Nanobody mutants modelled against LptC

The target is LptC from a Rhodothermaceae bacterium, a periplasmic component of the lipopolysaccharide export transporter. The site lies mostly on β-strands, with some adjoining loop residues, and mixes hydrophobic, polar and charged side chains. All structures and binding outcomes here are computed predictions, and none comes from an assay.

Target sequence: MISQADSDLDESLPRLRISADHVQWVGESDTTIQHLQGLEKKVEVVIHDSTGAFSALLKADHVIYYKDEEYFIAEGGVLIETDDDRTLATERIGWWERDQLLRTDEFVHITTPEEIVSGMGLEATEDLSTYQIGRFRAEIMIDQ

Starting nanobody (VHH): EVQLVESGGGLVQAGGSLRLSCVASGITLEGALLAWYRQPPGNERDWVATIKGGLTDYADSVKGRFTVSRDNAKNTLYLQMNSLEPEDTATYYCWDIVNDIWGQGTLVTVSS

Predicted starting complex, target first:
């Protein structure tokens, strides 16, 4: 059981540094799903850009990493803060790390130095340089 | 430690007004990203308003009736609620979004 920064995870995800109070693997062999939990402190994921510079910090109560799908779910008080004063707050968000894309059907708060925007549903780049609030299927846009 | 304490809730007739307060300790509210939410009986929490610096935003259902503001000297967030309707009945919570700290809530009941 690994309680802090997973070295195997760091090697497969060179852009990320991850800190969690507790890490649990799910699966029989070559564990492919990792549950990262913040018990006293939130899980923190530091994201670097292609030059190695700090790009964003993600915090959440619980982060699930699906290694085979190259996909993360962050849930529980999710906060993303970028190096240029953009923030995203939501309760649950999906993150395709390779594509640098974020998506959620949940309510979101986005702030920039120029505006505050809130609404249901989001698709955005992980640095929040582009974002679109709104649900992507007509039926789901009515659902909470 | 950061703590948020709401007050000012109560029973009011439809068309009336109330002002809610959220007093912070352990953090300076100036510049903070803060929100009001409400939870109607038997329902999930709904967003009401957000403030950061001089920027504010409101749910459509309360625009023109509710005003969020902050008194930095008192380290207090306010929600002025006018033209109250029975549908505004809920427990109101303040939230410090970045620190992820919620108050315990204050009940507002609007009678017809």
């Amino acid at each position: 059981m690994i309680s802090q920064a997973d070295s195997d995870l760091d090697e497969s995800l060179p852009r990320l540094r991850i800190s969690a109070d507790h890490v649990q693997w799910v699966g029989e062999s070559d564990t492919t799903i990792q549950h990262l939990q913040g018990l006293e402190k939130k899980v923190e994921v530091v994201i670097h850009d292609s030059t190695g510079a700090f790009s964003a910090l993600l915090k959440a109560d619980h982060v699930i990493y699906y290694k085979d799908e190259e996909y993360f779910i962050a849930e529980g008080g999710v906060l993303i803060e970028t190096d240029d004063d953009r923030t995203l707050a939501t309760e649950r968000i999906g993150w395709w790390e390779r594509d640098q894309l974020l998506r959620t059907d949940e309510f979101v708060h986005i702030t920039t130095p120029e505006e505050i925007v809130s609404g249901m549903g989001l698709e955005a780049t992980e640095d929040l340089s582009t974002y679109q609030i709104g649900r992507f299927r007509a039926e789901i846009m009515i659902d909470q | 430690e950061v703590q948020l304490v709401e007050s000012g809730g109560g029973l009011v007739q439809a068309g009336g007004s109330l002002r809610l307060s959220c007093v912070a300790s352990g953090i300076t509210l100036e510049g903070a990203l803060l929100a009001w939410y409400r939870q109607p009986p038997g329902n999930e929490r709904d967003w009401v308003a957000t403030i950061k610096g001089g920027l504010t935003d409101y749910a459509d259902s309360v625009k023109g009736r509710f005003t969020v503001s902050r008194d930095n000297a008192k380290n207090t967030l306010y929600l002025q609620m006018n033209s109250l309707e029975p549908e505004d009945t809920a427990t109101y919570y303040c939230w410090d979004i970045v620190n992820d700290i919620w108050g315990q809530g204050t009940l507002v009941t609007v009678s017809s």

Numbering is sequential along each chain. Every mutation is in the binder and is compared with the baseline, the best design up to that point.

(1) Leu55→Ile alters a CDR2 residue that rests against target Glu115 and Ile116. The mutant is predicted to bind more loosely, and it has no reliable pose. Since the two side chains are isomers, branching next to the backbone may be the difficulty.

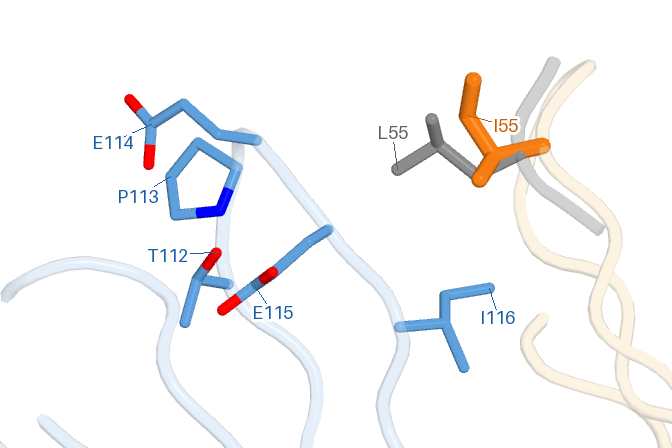
Leu55→Ile, overlaid on the baseline pose near target Glu115 and Ile116, with the old side chain gray, the new one orange and target residues blue. Only one of the repeated predictions is pictured each time, with dashes for its possible hydrogen bonds; the discussion ignores those that don't recur across predictions.

(2) Leu33→Phe changes a CDR1 residue that touches target Thr111. It renders the modelled binder stickier. The ring keeps Thr111 and also reaches target Thr87, His109 and Ile116, while binder Thr50 comes to lie against His109. A broad, flat side chain probably covers these strands more completely. This mutant becomes the baseline.

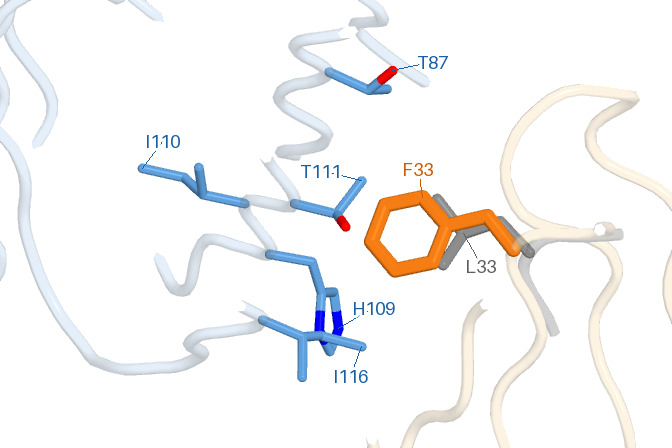
Leu33→Phe with target Thr87, His109, Thr111 and Ile116.

(3) Asp100→Gln replaces a CDR3 residue that forms a salt bridge with target Lys42. The mutation is predicted to be about neutral and is not kept. Gln100 lies against target Gly77 instead, and binder Thr50 loses its contact with target His109. The salt bridge appears dispensable, at least with a polar replacement.

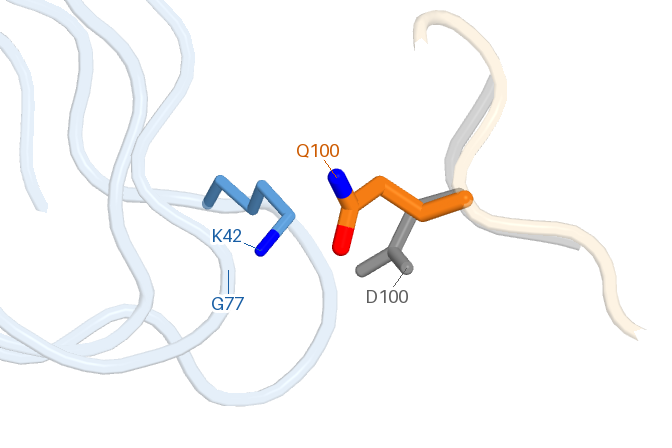
Asp100→Gln with target Lys42 and Gly77.

(4) Phe33→Thr exchanges the ring spanning target Thr87, His109, Thr111 and Ile116. The result is a much weaker predicted binder, which cannot be placed with confidence. Threonine is probably too short to cover the same surface.

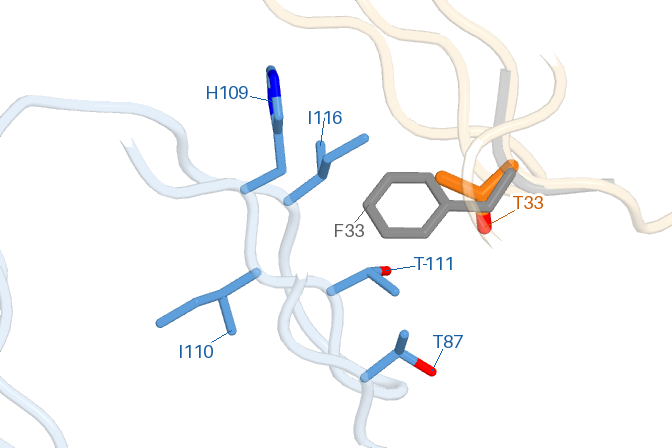
Phe33→Thr, overlaid on the baseline pose near target Thr87, His109, Thr111 and Ile116.

(5) Ile51→Ser affects a CDR2 residue that only grazes target Ile116. It seems binding-neutral in the model and is not kept. Ser51 remains marginal, while neighbouring Thr50 trades its packing against target His109 for hydrogen bonds to His109 and Ser118. Position 51 evidently does not need a hydrophobic side chain.

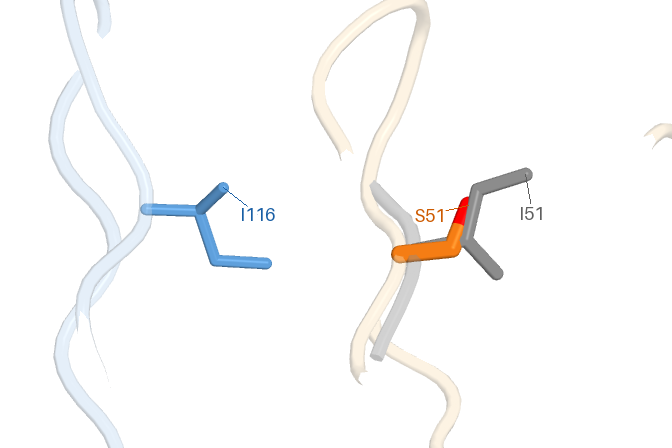
Ile51→Ser with target Ile116.

(6) Asp100→Leu again replaces the partner of target Lys42. The mutant is expected to be a far inferior binder, and no dependable pose emerges. Because glutamine is tolerated, loss of charge alone is an unlikely cause; a hydrophobic side chain may suit these surroundings poorly.

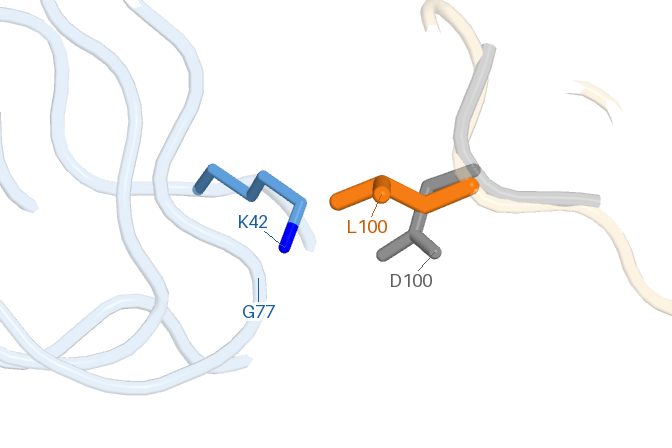
Asp100→Leu, overlaid on the baseline pose near target Lys42 and Gly77.

(7) Thr56→Glu changes another CDR2 residue in faint contact with target Ile116. Predicted binding is much like that of the baseline, which stays. Glu56 is equally peripheral, which probably explains why the added length and charge matter little.

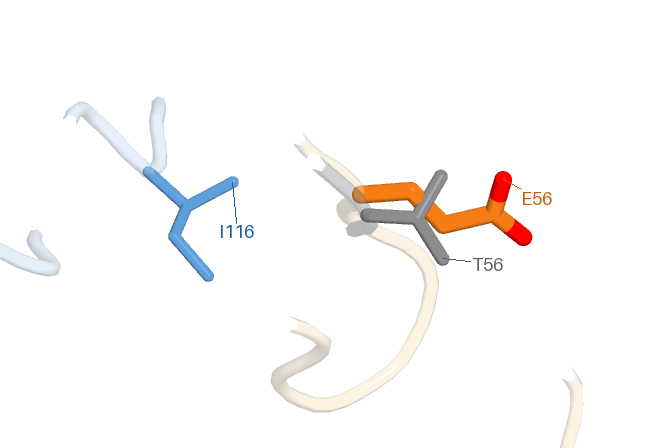
Thr56→Glu with target Ile116.

(8) Asp100→Trp substitutes for the acid paired with target Lys42. It makes the modelled binder far less sticky. The indole lies against target Gly77 and Glu91, and the salt bridge is gone. Together with leucine, it suggests that this position disfavors bulky, largely nonpolar groups even when they find contacts.

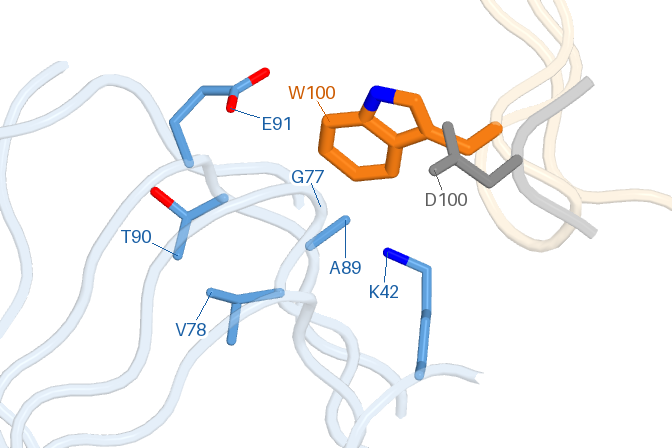
Asp100→Trp with target Lys42, Gly77 and Glu91.

(9) Asp57→Phe replaces a CDR2 residue that hydrogen-bonds to the backbone of target Ser118. The mutation is predicted to be highly detrimental, and the binder's placement becomes uncertain. A phenyl ring cannot supply that bond and may also crowd the strand.

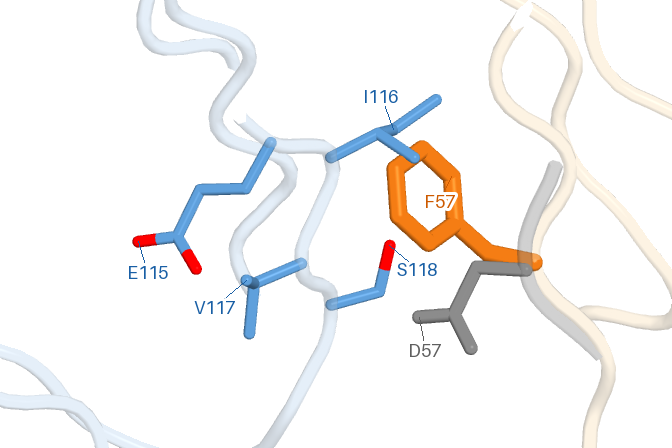
Asp57→Phe, overlaid on the baseline pose near target Ile116, Val117 and Ser118.

(10) Ile51→Asn returns to the residue that brushes target Ile116. The mutant ends up a stronger predicted binder. Asn51 itself still hardly touches the target, but binder Thr50 exchanges packing against target His109 for hydrogen bonds to His109 and Ser118. Serine produces the same rearrangement without a gain, so the contacts do not explain the difference. The new baseline carries Phe33 and Asn51.

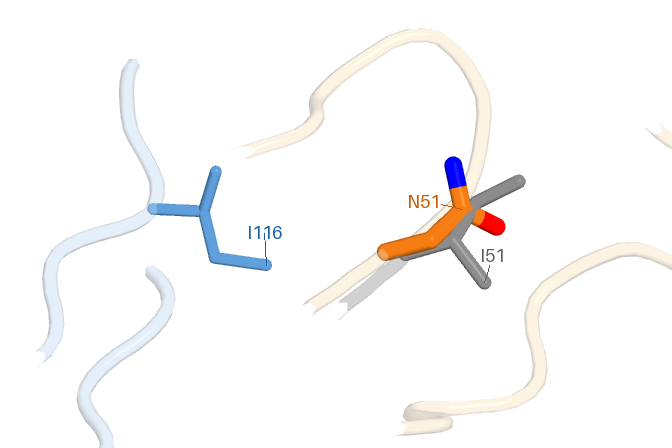
Ile51→Asn with target Ile116.

(11) Asp57→Glu lengthens a side chain that lies against target Ile116 and bonds to the Ser118 backbone. The mutant is computed to bind far more loosely. Glu57 retains the hydrogen bond, but its packing shifts from Ile116 to target Val117. The bond alone is therefore insufficient, and the short reach of aspartate probably matters.

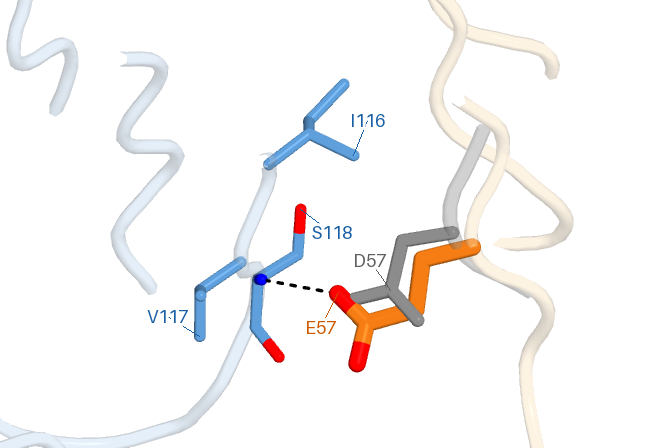
Asp57→Glu with target Ile116, Val117 and Ser118.

(12) Asn51→Trp alters the residue at the fringe of target Ile116. It leaves the binder much less sticky in the prediction. Trp51 makes only the same glancing contact, so the interface offers no explanation. The large ring may disturb CDR2 itself.

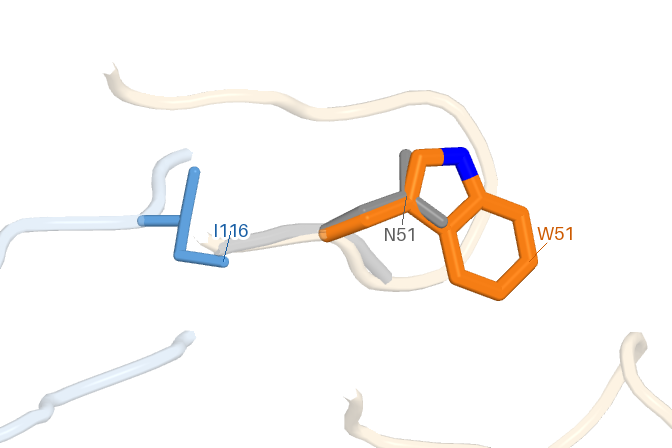
Asn51→Trp with target Ile116.

(13) Asp57→Tyr replaces the acid that meets target Ile116 and the Ser118 backbone. The predicted effect is strongly detrimental, with no credible pose. Although tyrosine can form hydrogen bonds, its hydroxyl probably projects too far. Like phenylalanine and glutamate, it is larger than the original residue.

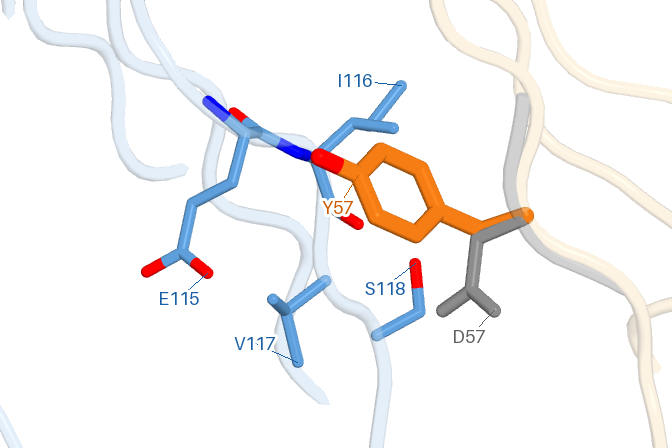
Asp57→Tyr, overlaid on the baseline pose near target Ile116, Val117 and Ser118.

(14) Phe33→Leu restores the starting residue in place of the ring that covers target Thr87, His109, Thr111 and Ile116. The mutant is a far weaker predicted binder and lacks a well-defined pose. Asn51 apparently cannot compensate for the loss of the ring.

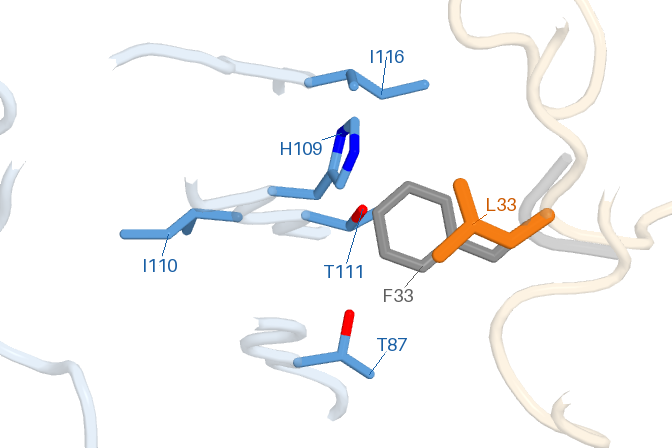
Phe33→Leu, overlaid on the baseline pose near target Thr87, His109, Thr111 and Ile116.

(15) Phe33→Met puts a flexible chain in place of the same ring. It seems to hurt modelled binding severely. Met33 still touches target Thr87, His109 and Thr111, but not Ile116. That lost contact, or the loss of a rigid aromatic face, may account for the decline.

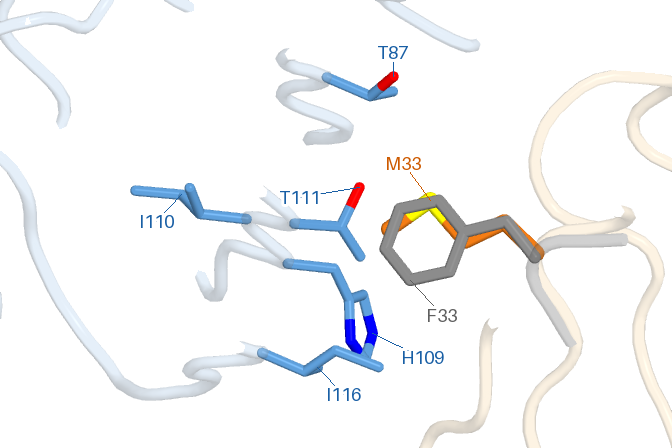
Phe33→Met with target Thr87, His109, Thr111 and Ile116.

(16) Leu55→Arg changes a residue lying along target Glu114, Glu115 and Ile116. The mutant is expected to be a much poorer binder, and its position on the target is unresolved. The nearby glutamates do not rescue a positive charge. As isoleucine also fares worse, the particular shape of leucine probably matters.

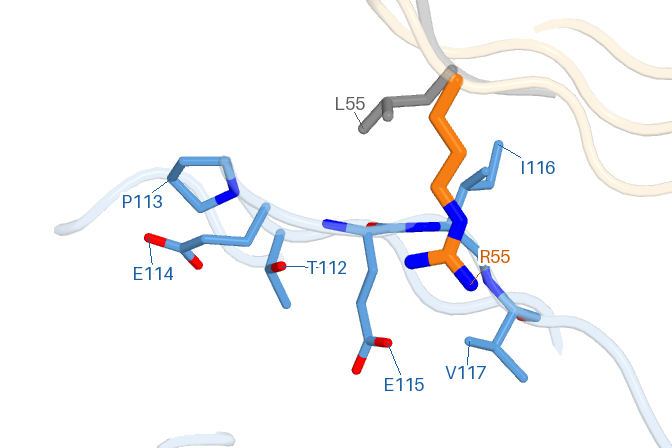
Leu55→Arg, overlaid on the baseline pose near target Glu114, Glu115 and Ile116.

The best design overall combines Leu33→Phe and Ile51→Asn. It is predicted to bind far better than the starting nanobody, although confidence in its interface is only moderate.

Final sequence: EVQLVESGGGLVQAGGSLRLSCVASGITLEGAFLAWYRQPPGNERDWVATNKGGLTDYADSVKGRFTVSRDNAKNTLYLQMNSLEPEDTATYYCWDIVNDIWGQGTLVTVSS

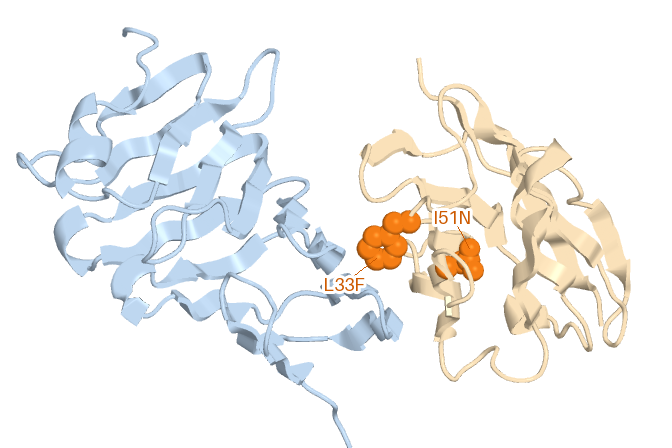
The final complex, with the target pale blue, the binder pale orange and the side chains that differ from the start shown as orange spheres.

The predictions favor a binder that covers the strand surface around target His109 and Ile116. They favor an aromatic ring at binder position 33, spanning target Thr87, His109, Thr111 and Ile116. They also favor leucine at 55, along target Glu114 to Ile116, and a short hydrogen-bond acceptor, aspartate, at 57, facing the Ser118 backbone. Beside the interface, asparagine is preferred at 51, and 56 tolerates threonine or glutamate. Position 100 accepts aspartate or glutamine and is not among the main contacts of the final model.

The remaining contacts are modelled but not probed by mutation. Binder Tyr37 and Thr50 hydrogen-bond to target His109, and Trp47, Trp95 and Ile97 lie against it. Thr50 also bonds to target Ser118, and Trp47 touches target Phe107 and Ser118. Binder Lys52 pairs with target Asp85, and binder Val98 meets target Leu79.

The predictions disfavor threonine, leucine or methionine at 33, tryptophan at 51, isoleucine or arginine at 55, larger side chains at 57, and bulky hydrophobic residues at 100.